Mutations in a minibinder against an Enterococcus effector binding protein

The target is an integron-associated effector binding protein domain-containing protein from Enterococcus.

Target sequence: MDYYKKRIHDLAILGRLGRQQSDETSTWIQLLWFEFEQYLTELQPLFTQPLTEETVDCWGISSDQDTFLAPPEKEGLYLAGIQVKKGTVAPKGWTYWELPDQDYLVLKTNVLLVDQTVKEIFEVILPKEQVILTGAIQEFYAATDTPGELWLYCPIESSIELEKHHSTLLKR

Starting binder sequence: MKDRFVKVGLKRKDGDDFAVQVLIDDDVFFVTVDKNNKVKEADVLYSPDGVEVTEEILEEIQEILSQ

Folding the sequences together gives this model.
Amino acid sequence: MDYYKKRIHDLAILGRLGRQQSDETSTWIQLLWFEFEQYLTELQPLFTQPLTEETVDCWGISSDQDTFLAPPEKEGLYLAGIQVKKGTVAPKGWTYWELPDQDYLVLKTNVLLVDQTVKEIFEVILPKEQVILTGAIQEFYAATDTPGELWLYCPIESSIELEKHHSTLLKR
Amino acid sequence: MKDRFVKVGLKRKDGDDFAVQVLIDDDVFFVTVDKNNKVKEADVLYSPDGVEVTEEILEEIQEILSQ
Repeated sequence: MDYYKKRIHDLAILGRLGRQQSDETSTWIQLLWFEFEQYLTELQPLFTQPLTEETVDCWGISSDQDTFLAPPEKEGLYLAGIQVKKGTVAPKGWTYWELPDQDYLVLKTNVLLVDQTVKEIFEVILPKEQVILTGAIQEFYAATDTPGELWLYCPIESSIELEKHHSTLLKR
Repeated sequence: MKDRFVKVGLKRKDGDDFAVQVLIDDDVFFVTVDKNNKVKEADVLYSPDGVEVTEEILEEIQEILSQ
């Protein structure tokens, strides 16, 4: 499975905010994406290019209400949206989030294989790369990809660098 | 009488075909249609009760997409 590391700066998202329902069988994330598609044209005044399914890259951003760097819990937040410039004023009904600058492990999958891909990330890839997951896995849907393809952005930190930093502090 | 909660997403080009997501109640399907909006196949994206794609479901999806 092909993957690479990438640092992202200045990631700001404008999207439709969903909150996890108490009912574990709820399709709230899927319904949120239908809502996003329904209202996408409301964002057109912010862009010079037409906003269509063939021209817009989308982000699915998970949060635990406090940070984007913690693994998601079942009762969390999700933002279905698009990248905007930092400081963009959100129109009514839209939510603006800024994500911290962060290193990611990035790999491609598809909507039918996500669960299998996530299992391989945790069981094989993170240990092999000697990194730990430091937040929720984020989703990126490129407009130019085949429908159903997506990229997983896994926030990471080196487990070796963490041990090295801790040892240095203890000596002093 | 069949009362269903239905959502139909935007169609995206997929070669000579199109992909569209269809939600029926608690089940979400990834559907491939041809240029005439005829259903070629469907896969289950999300189903809490583990629905399987049957010919009946394909016919239901076709009826939904023909509206």

The structures and binding outcomes described here are all computed predictions, with no affinity measurements behind them.

Round 1. V to E at position 8 and R to Q at position 12: predicted binding deteriorates sharply versus the baseline, which is the starting binder. Binder V8 only grazes target F34, whereas R12, on the second strand, rests against target E53 and P147 and hydrogen-bonds to the backbone of A143 and D145. The variant has no reliable pose. A shorter, neutral glutamine may fail to reach that backbone, although the new charge at position 8 could also contribute.

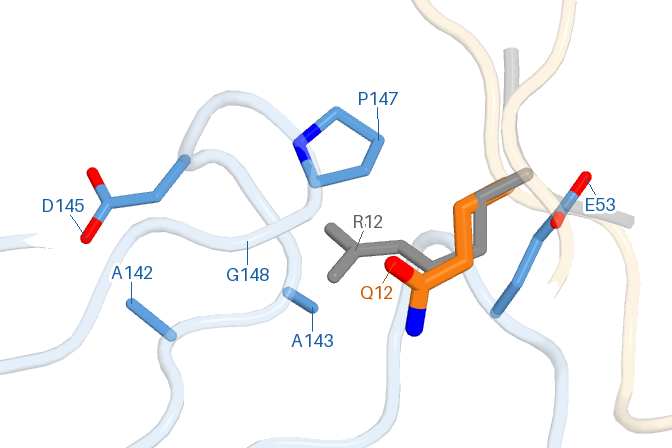
R to Q at position 12 beside E53, A143, D145 and P147, with the old side chain gray, the new one orange and target residues blue. The close-ups each come from a single predicted structure, whose polar contacts are dashed; the text counts only contacts that most of the models share.

Round 2. The variant with F to L at position 30 and V to A at position 51 is predicted to bind the target far worse. Binder F30, on the fourth strand, lies against target V111, P147 and G148, while V51 is a loop residue without a lasting target contact. No dependable complex emerges. The likelier cause is position 30, where leucine remains hydrophobic but lacks a broad ring to cover the proline and glycine.

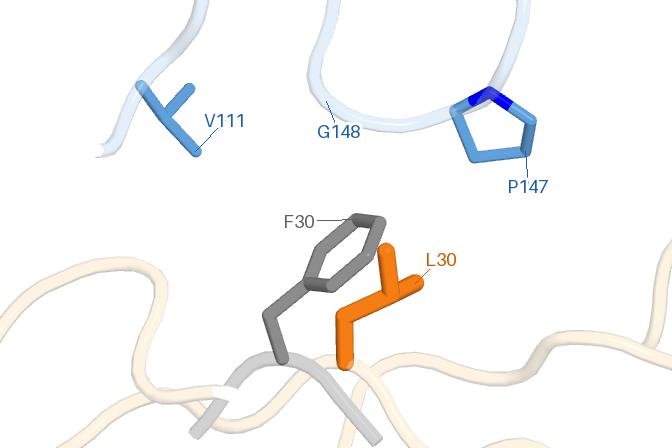
F to L at position 30, with target V111, P147 and G148.

Round 3. The variant with K to M at position 7 and R to F at position 12 shows greatly reduced predicted binding. In the baseline, binder K7 leans on target F34 from the first strand. Methionine could plausibly do the same, but a phenylalanine side chain cannot donate the hydrogen bonds that R12 makes to the target backbone. This points toward position 12, though the variant's placement is too uncertain to confirm it.

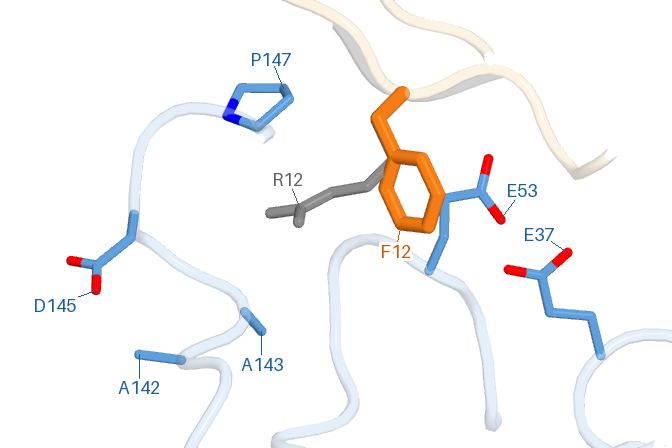
R to F at position 12, with target E53, A143, D145 and P147.

Round 4. Introduced into the baseline, K to Y at position 11 and K to R at position 13 produce a large predicted loss in binding. Both lysines are peripheral, with K11 brushing target E53 and K13 brushing E54 and P147. The variant cannot be placed with confidence, and such light contacts do not explain the size of the loss.

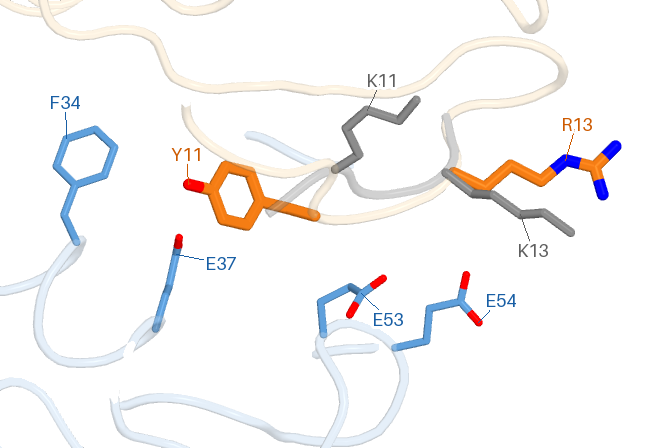
K to Y at position 11 and K to R at position 13, laid onto the baseline pose near target E53 and E54.

Round 5. G to F at position 9 and V to A at position 28: modelled binding falls far below the baseline. Binder G9 sits in a loop just touching target helix residues F34 and E37, and V28, on the fourth strand, meets Q30 of that helix. The variant finds no settled pose. A ring may crowd the helix or strain a loop that relies on glycine's flexibility, while alanine offers less surface to Q30.

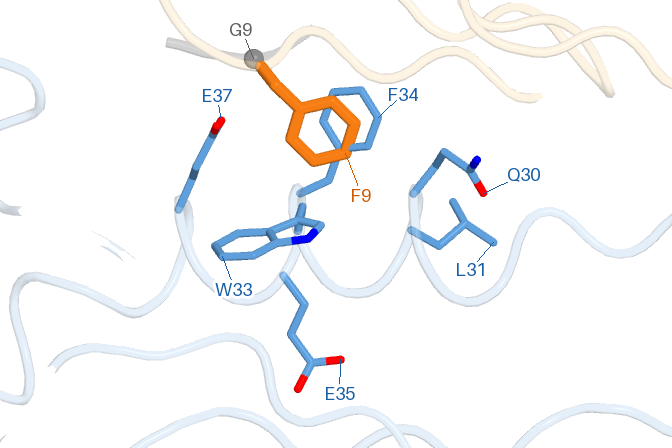
G to F at position 9, laid onto the baseline pose near target W33, F34 and E37.

Round 6. The variant with V to I at position 8 and R to I at position 12 is expected to bind much more weakly, and its pose is unresolved. The first mutation is conservative and affects a marginal contact with target F34. The second removes the charged, hydrogen-bonding tip that reaches target A143 and D145. Three different replacements of R12 have now accompanied large losses, suggesting that this loop needs arginine's reach and polarity.

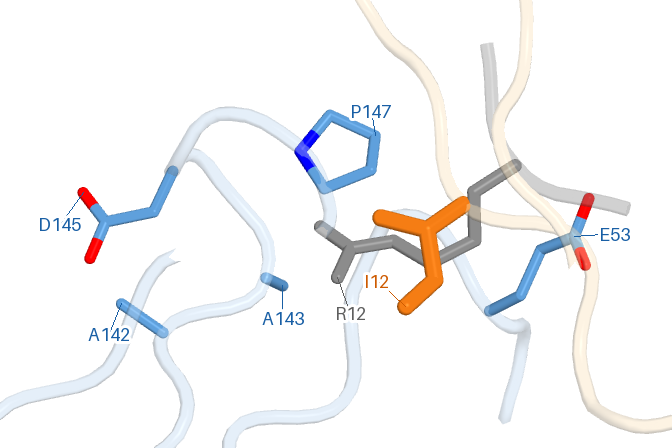
R to I at position 12, with target E53, A143, D145 and P147.

Round 7. The variant with F to N at position 5 and K to R at position 7 shows reduced predicted binding, a clear decline though milder than the preceding ones. Binder F5, in a loop, makes a hydrophobic contact with target L31, and K7 lies against F34. No trustworthy pose is obtained. Asparagine is a poor partner for leucine, which may account for the decline, but the bulkier tip at position 7 cannot be excluded.

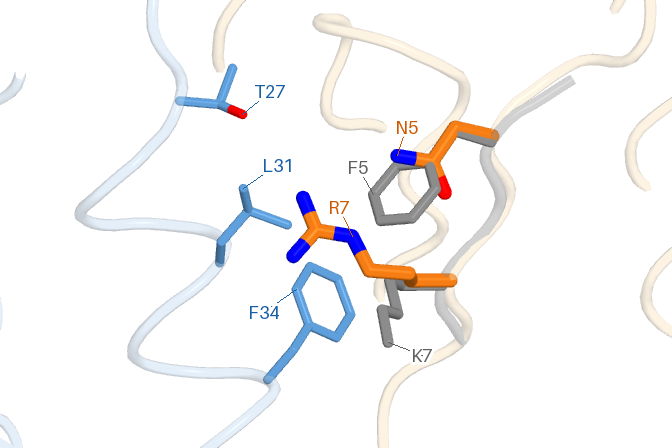
F to N at position 5 and K to R at position 7, laid onto the baseline pose near target L31 and F34.

Round 8. Introduced into the baseline, R to F at position 12 and V to E at position 28 produce a steep drop in computed binding. Phenylalanine again lacks the donors for the target's A143 and D145 backbone, and glutamate puts a charge where valine meets target Q30. The complex is poorly defined. Since R to F also fares badly in round 3, this result says little about position 28.

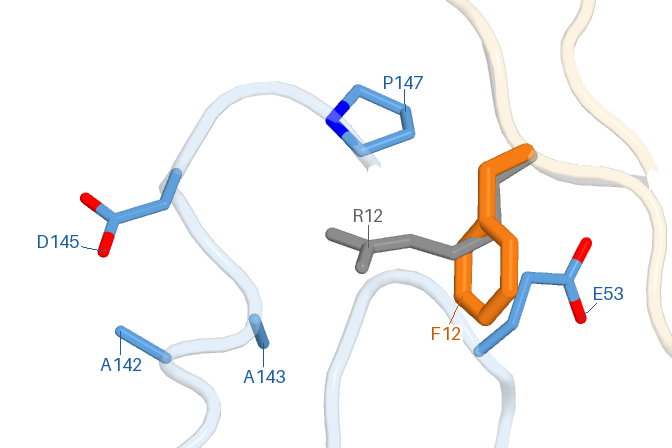
R to F at position 12, laid onto the baseline pose near target A143, D145 and P147.

Round 9. D to E at position 14 and L to K at position 23: binding is predicted to weaken greatly relative to the baseline. Binder D14 contacts target P147, and L23, on the third strand, sits against L31 and F34 of the target helix. The variant has no convincing pose. Placing a charge on this hydrophobic patch seems more disruptive than lengthening an acidic side chain, though the two effects are not separated.

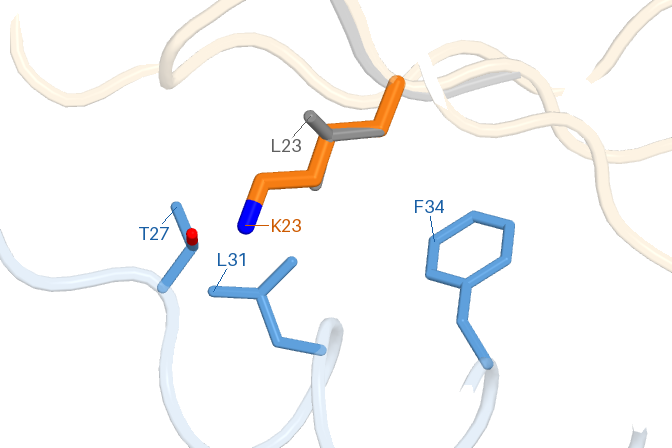
L to K at position 23, laid onto the baseline pose near target T27, L31 and F34.

Round 10. The variant with K to H at position 13 and Y to H at position 46 is predicted to bind the target far better. Where K13 only skims target E54 and P147, H13 settles against E54 and hydrogen-bonds to it, including through the backbone. On the fifth strand, Y46 touches target T27 and hydrogen-bonds to the S26 backbone; H46 instead hydrogen-bonds to T27 and nestles against S26, T27 and Q30. Binder D26 also gains a backbone hydrogen bond to T27. The smaller ring may let this edge sit closer, but either histidine could be responsible. Both enter the new baseline.

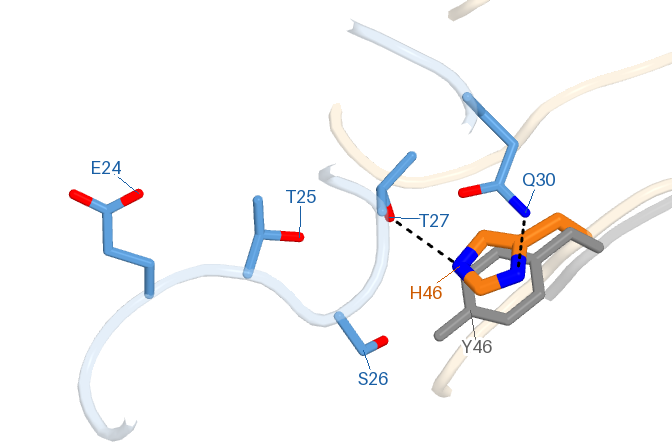
Y to H at position 46, with target S26, T27 and Q30.

Round 11. The variant with L to E at position 23 and H to Y at position 46 shows heavily reduced modelled binding and no reliable pose. Glutamate brings a charge to target L31 and F34, while tyrosine replaces the histidine fitted against S26, T27 and Q30. Together with round 9, this suggests that position 23 tolerates neither sign of charge, although the return to tyrosine may also be costly.

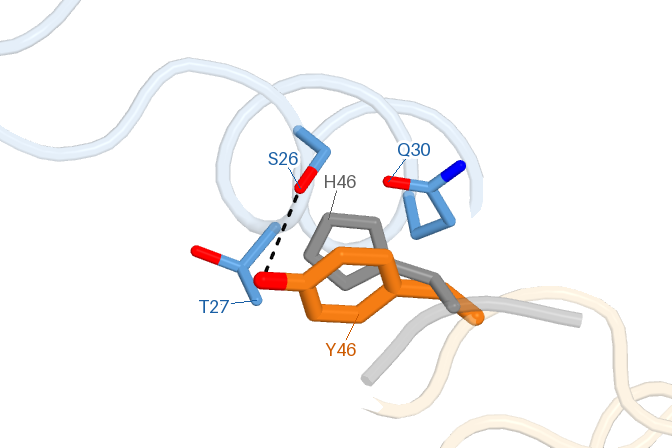
H to Y at position 46, with target S26, T27 and Q30.

Round 12. Introduced into the baseline, L to I at position 10 and A to P at position 19 produce a major loss in predicted binding. Binder L10 touches target E37 and E53 and makes a backbone hydrogen bond to E37, while A19 faces P147 from the third strand. The variant's position is uncertain. Both mutations could disturb the main chain, since isoleucine branches close to it and proline removes an amide hydrogen used in strand pairing.

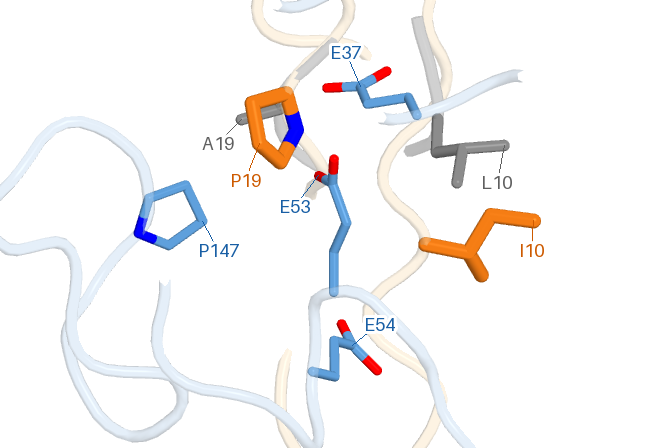
L to I at position 10 and A to P at position 19, laid onto the baseline pose near target E37, E53 and P147.

Round 13. K to R at position 11 and R to Y at position 12: computed binding deteriorates markedly versus the baseline. Here binder K11 barely reaches target E54, while R12 lies against E54 and P147 and retains its hydrogen bonds to A143 and D145. The variant yields no dependable pose. A tyrosine hydroxyl probably cannot stand in for arginine's several donors, and a neighbouring arginine does not appear to compensate.

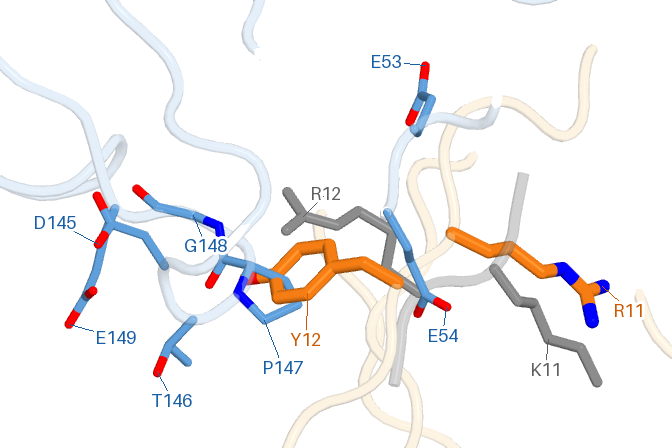
K to R at position 11 and R to Y at position 12, laid onto the baseline pose near target E54, D145 and P147.

Round 14. The variant with R to M at position 12 and A to Q at position 19 is predicted to bind far worse, with no well-defined complex. Methionine is long and flexible like arginine but offers no side-chain donor to target A143 and D145. Glutamine may also be too large for the space that A19 occupies beside target P147.

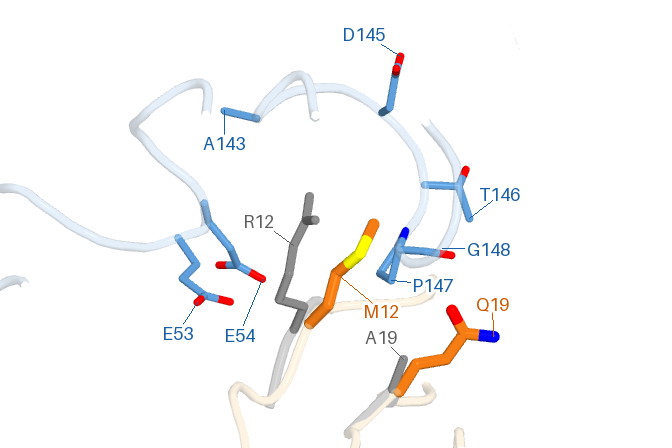
R to M at position 12 and A to Q at position 19, laid onto the baseline pose near target A143, D145 and P147.

Round 15. The variant with H to K at position 13 and Q to R at position 21 shows improved predicted binding. The restored K13 keeps the backbone hydrogen bond to target E54 but gives up histidine's other contacts there. On the third strand, Q21 scarcely touches target F34 in the baseline, whereas R21 lies against the ring and forms a salt bridge with E37. Arginine's long stem and positive tip suit this aromatic and acidic pair, making it the likelier source of the gain. Both mutations pass into the baseline.

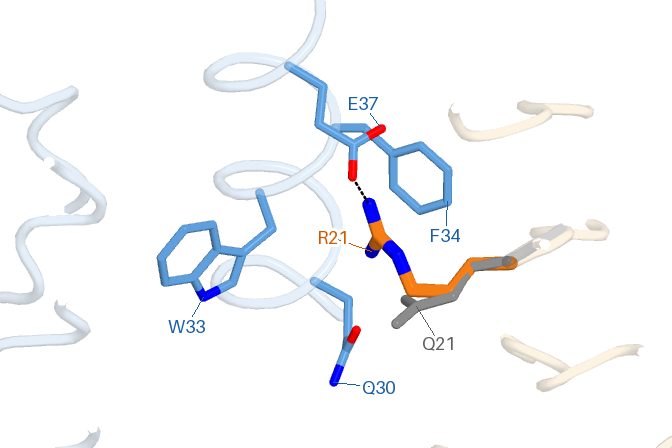
Q to R at position 21, with target F34 and E37.

Round 16. Introduced into the baseline, V to L at position 8 and H to N at position 46 produce a large loss in predicted binding. Binder L8 grazes target F34 just as valine does. N46 hydrogen-bonds to target T27 but loses the packing of H46 against T27 and Q30. The ring's surface therefore seems to matter more than a hydrogen bond alone, although an effect of leucine on the binder's fold remains possible.

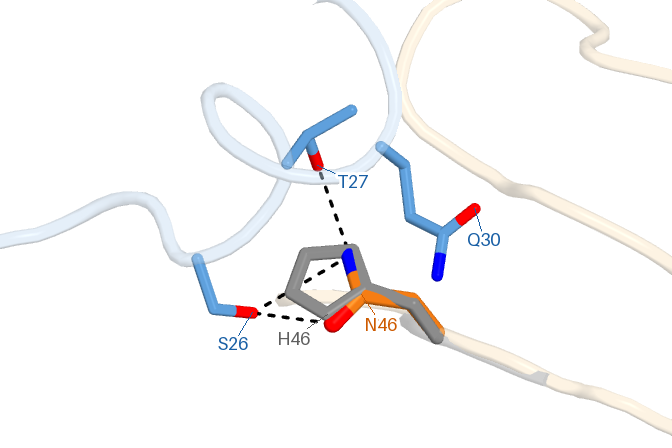
H to N at position 46, with target S26, T27 and Q30.

The best design overall is that of round 15. It has a confidently modelled interface and is predicted to bind far better than the starting binder, from which it differs only by Q to R at position 21 and Y to H at position 46.

Final binder sequence: MKDRFVKVGLKRKDGDDFAVRVLIDDDVFFVTVDKNNKVKEADVLHSPDGVEVTEEILEEIQEILSQ

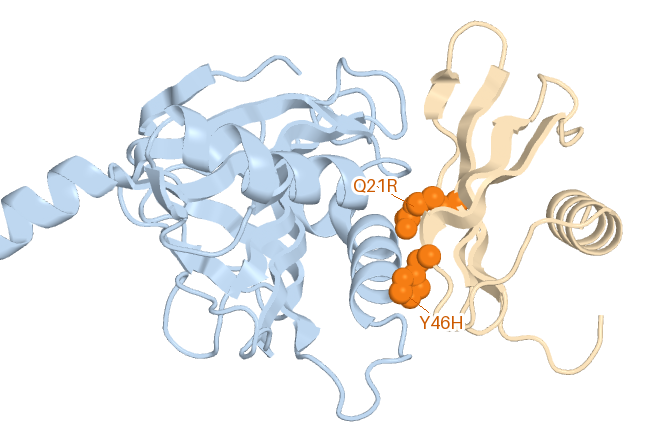
The final complex, with the target pale blue, the binder pale orange and the side chains that differ from the start shown as orange spheres.

Because every round pairs two mutations, the preferences at individual positions are inferences. At the target loop from A142 to G148, the predictions favor arginine at binder position 12, which in the final design hydrogen-bonds to the backbone of A142, A143 and D145. Around target P147, they favor an aromatic ring at position 30 and a small residue at position 19.

Along the target helix, they favor a hydrophobic residue at position 23 against L31 and F34, and arginine at position 21 spanning F34 and E37. Binder K7 and V28 add packing there, and L10 and K13 make backbone hydrogen bonds to target E37 and E54, respectively. Beside target T27 and Q30, the predictions favor the compact polar ring of histidine at position 46. They weigh against replacing R12, charging position 23, trading the ring at position 30 or 46 for a smaller side chain, and adding bulk at G9 or proline at A19.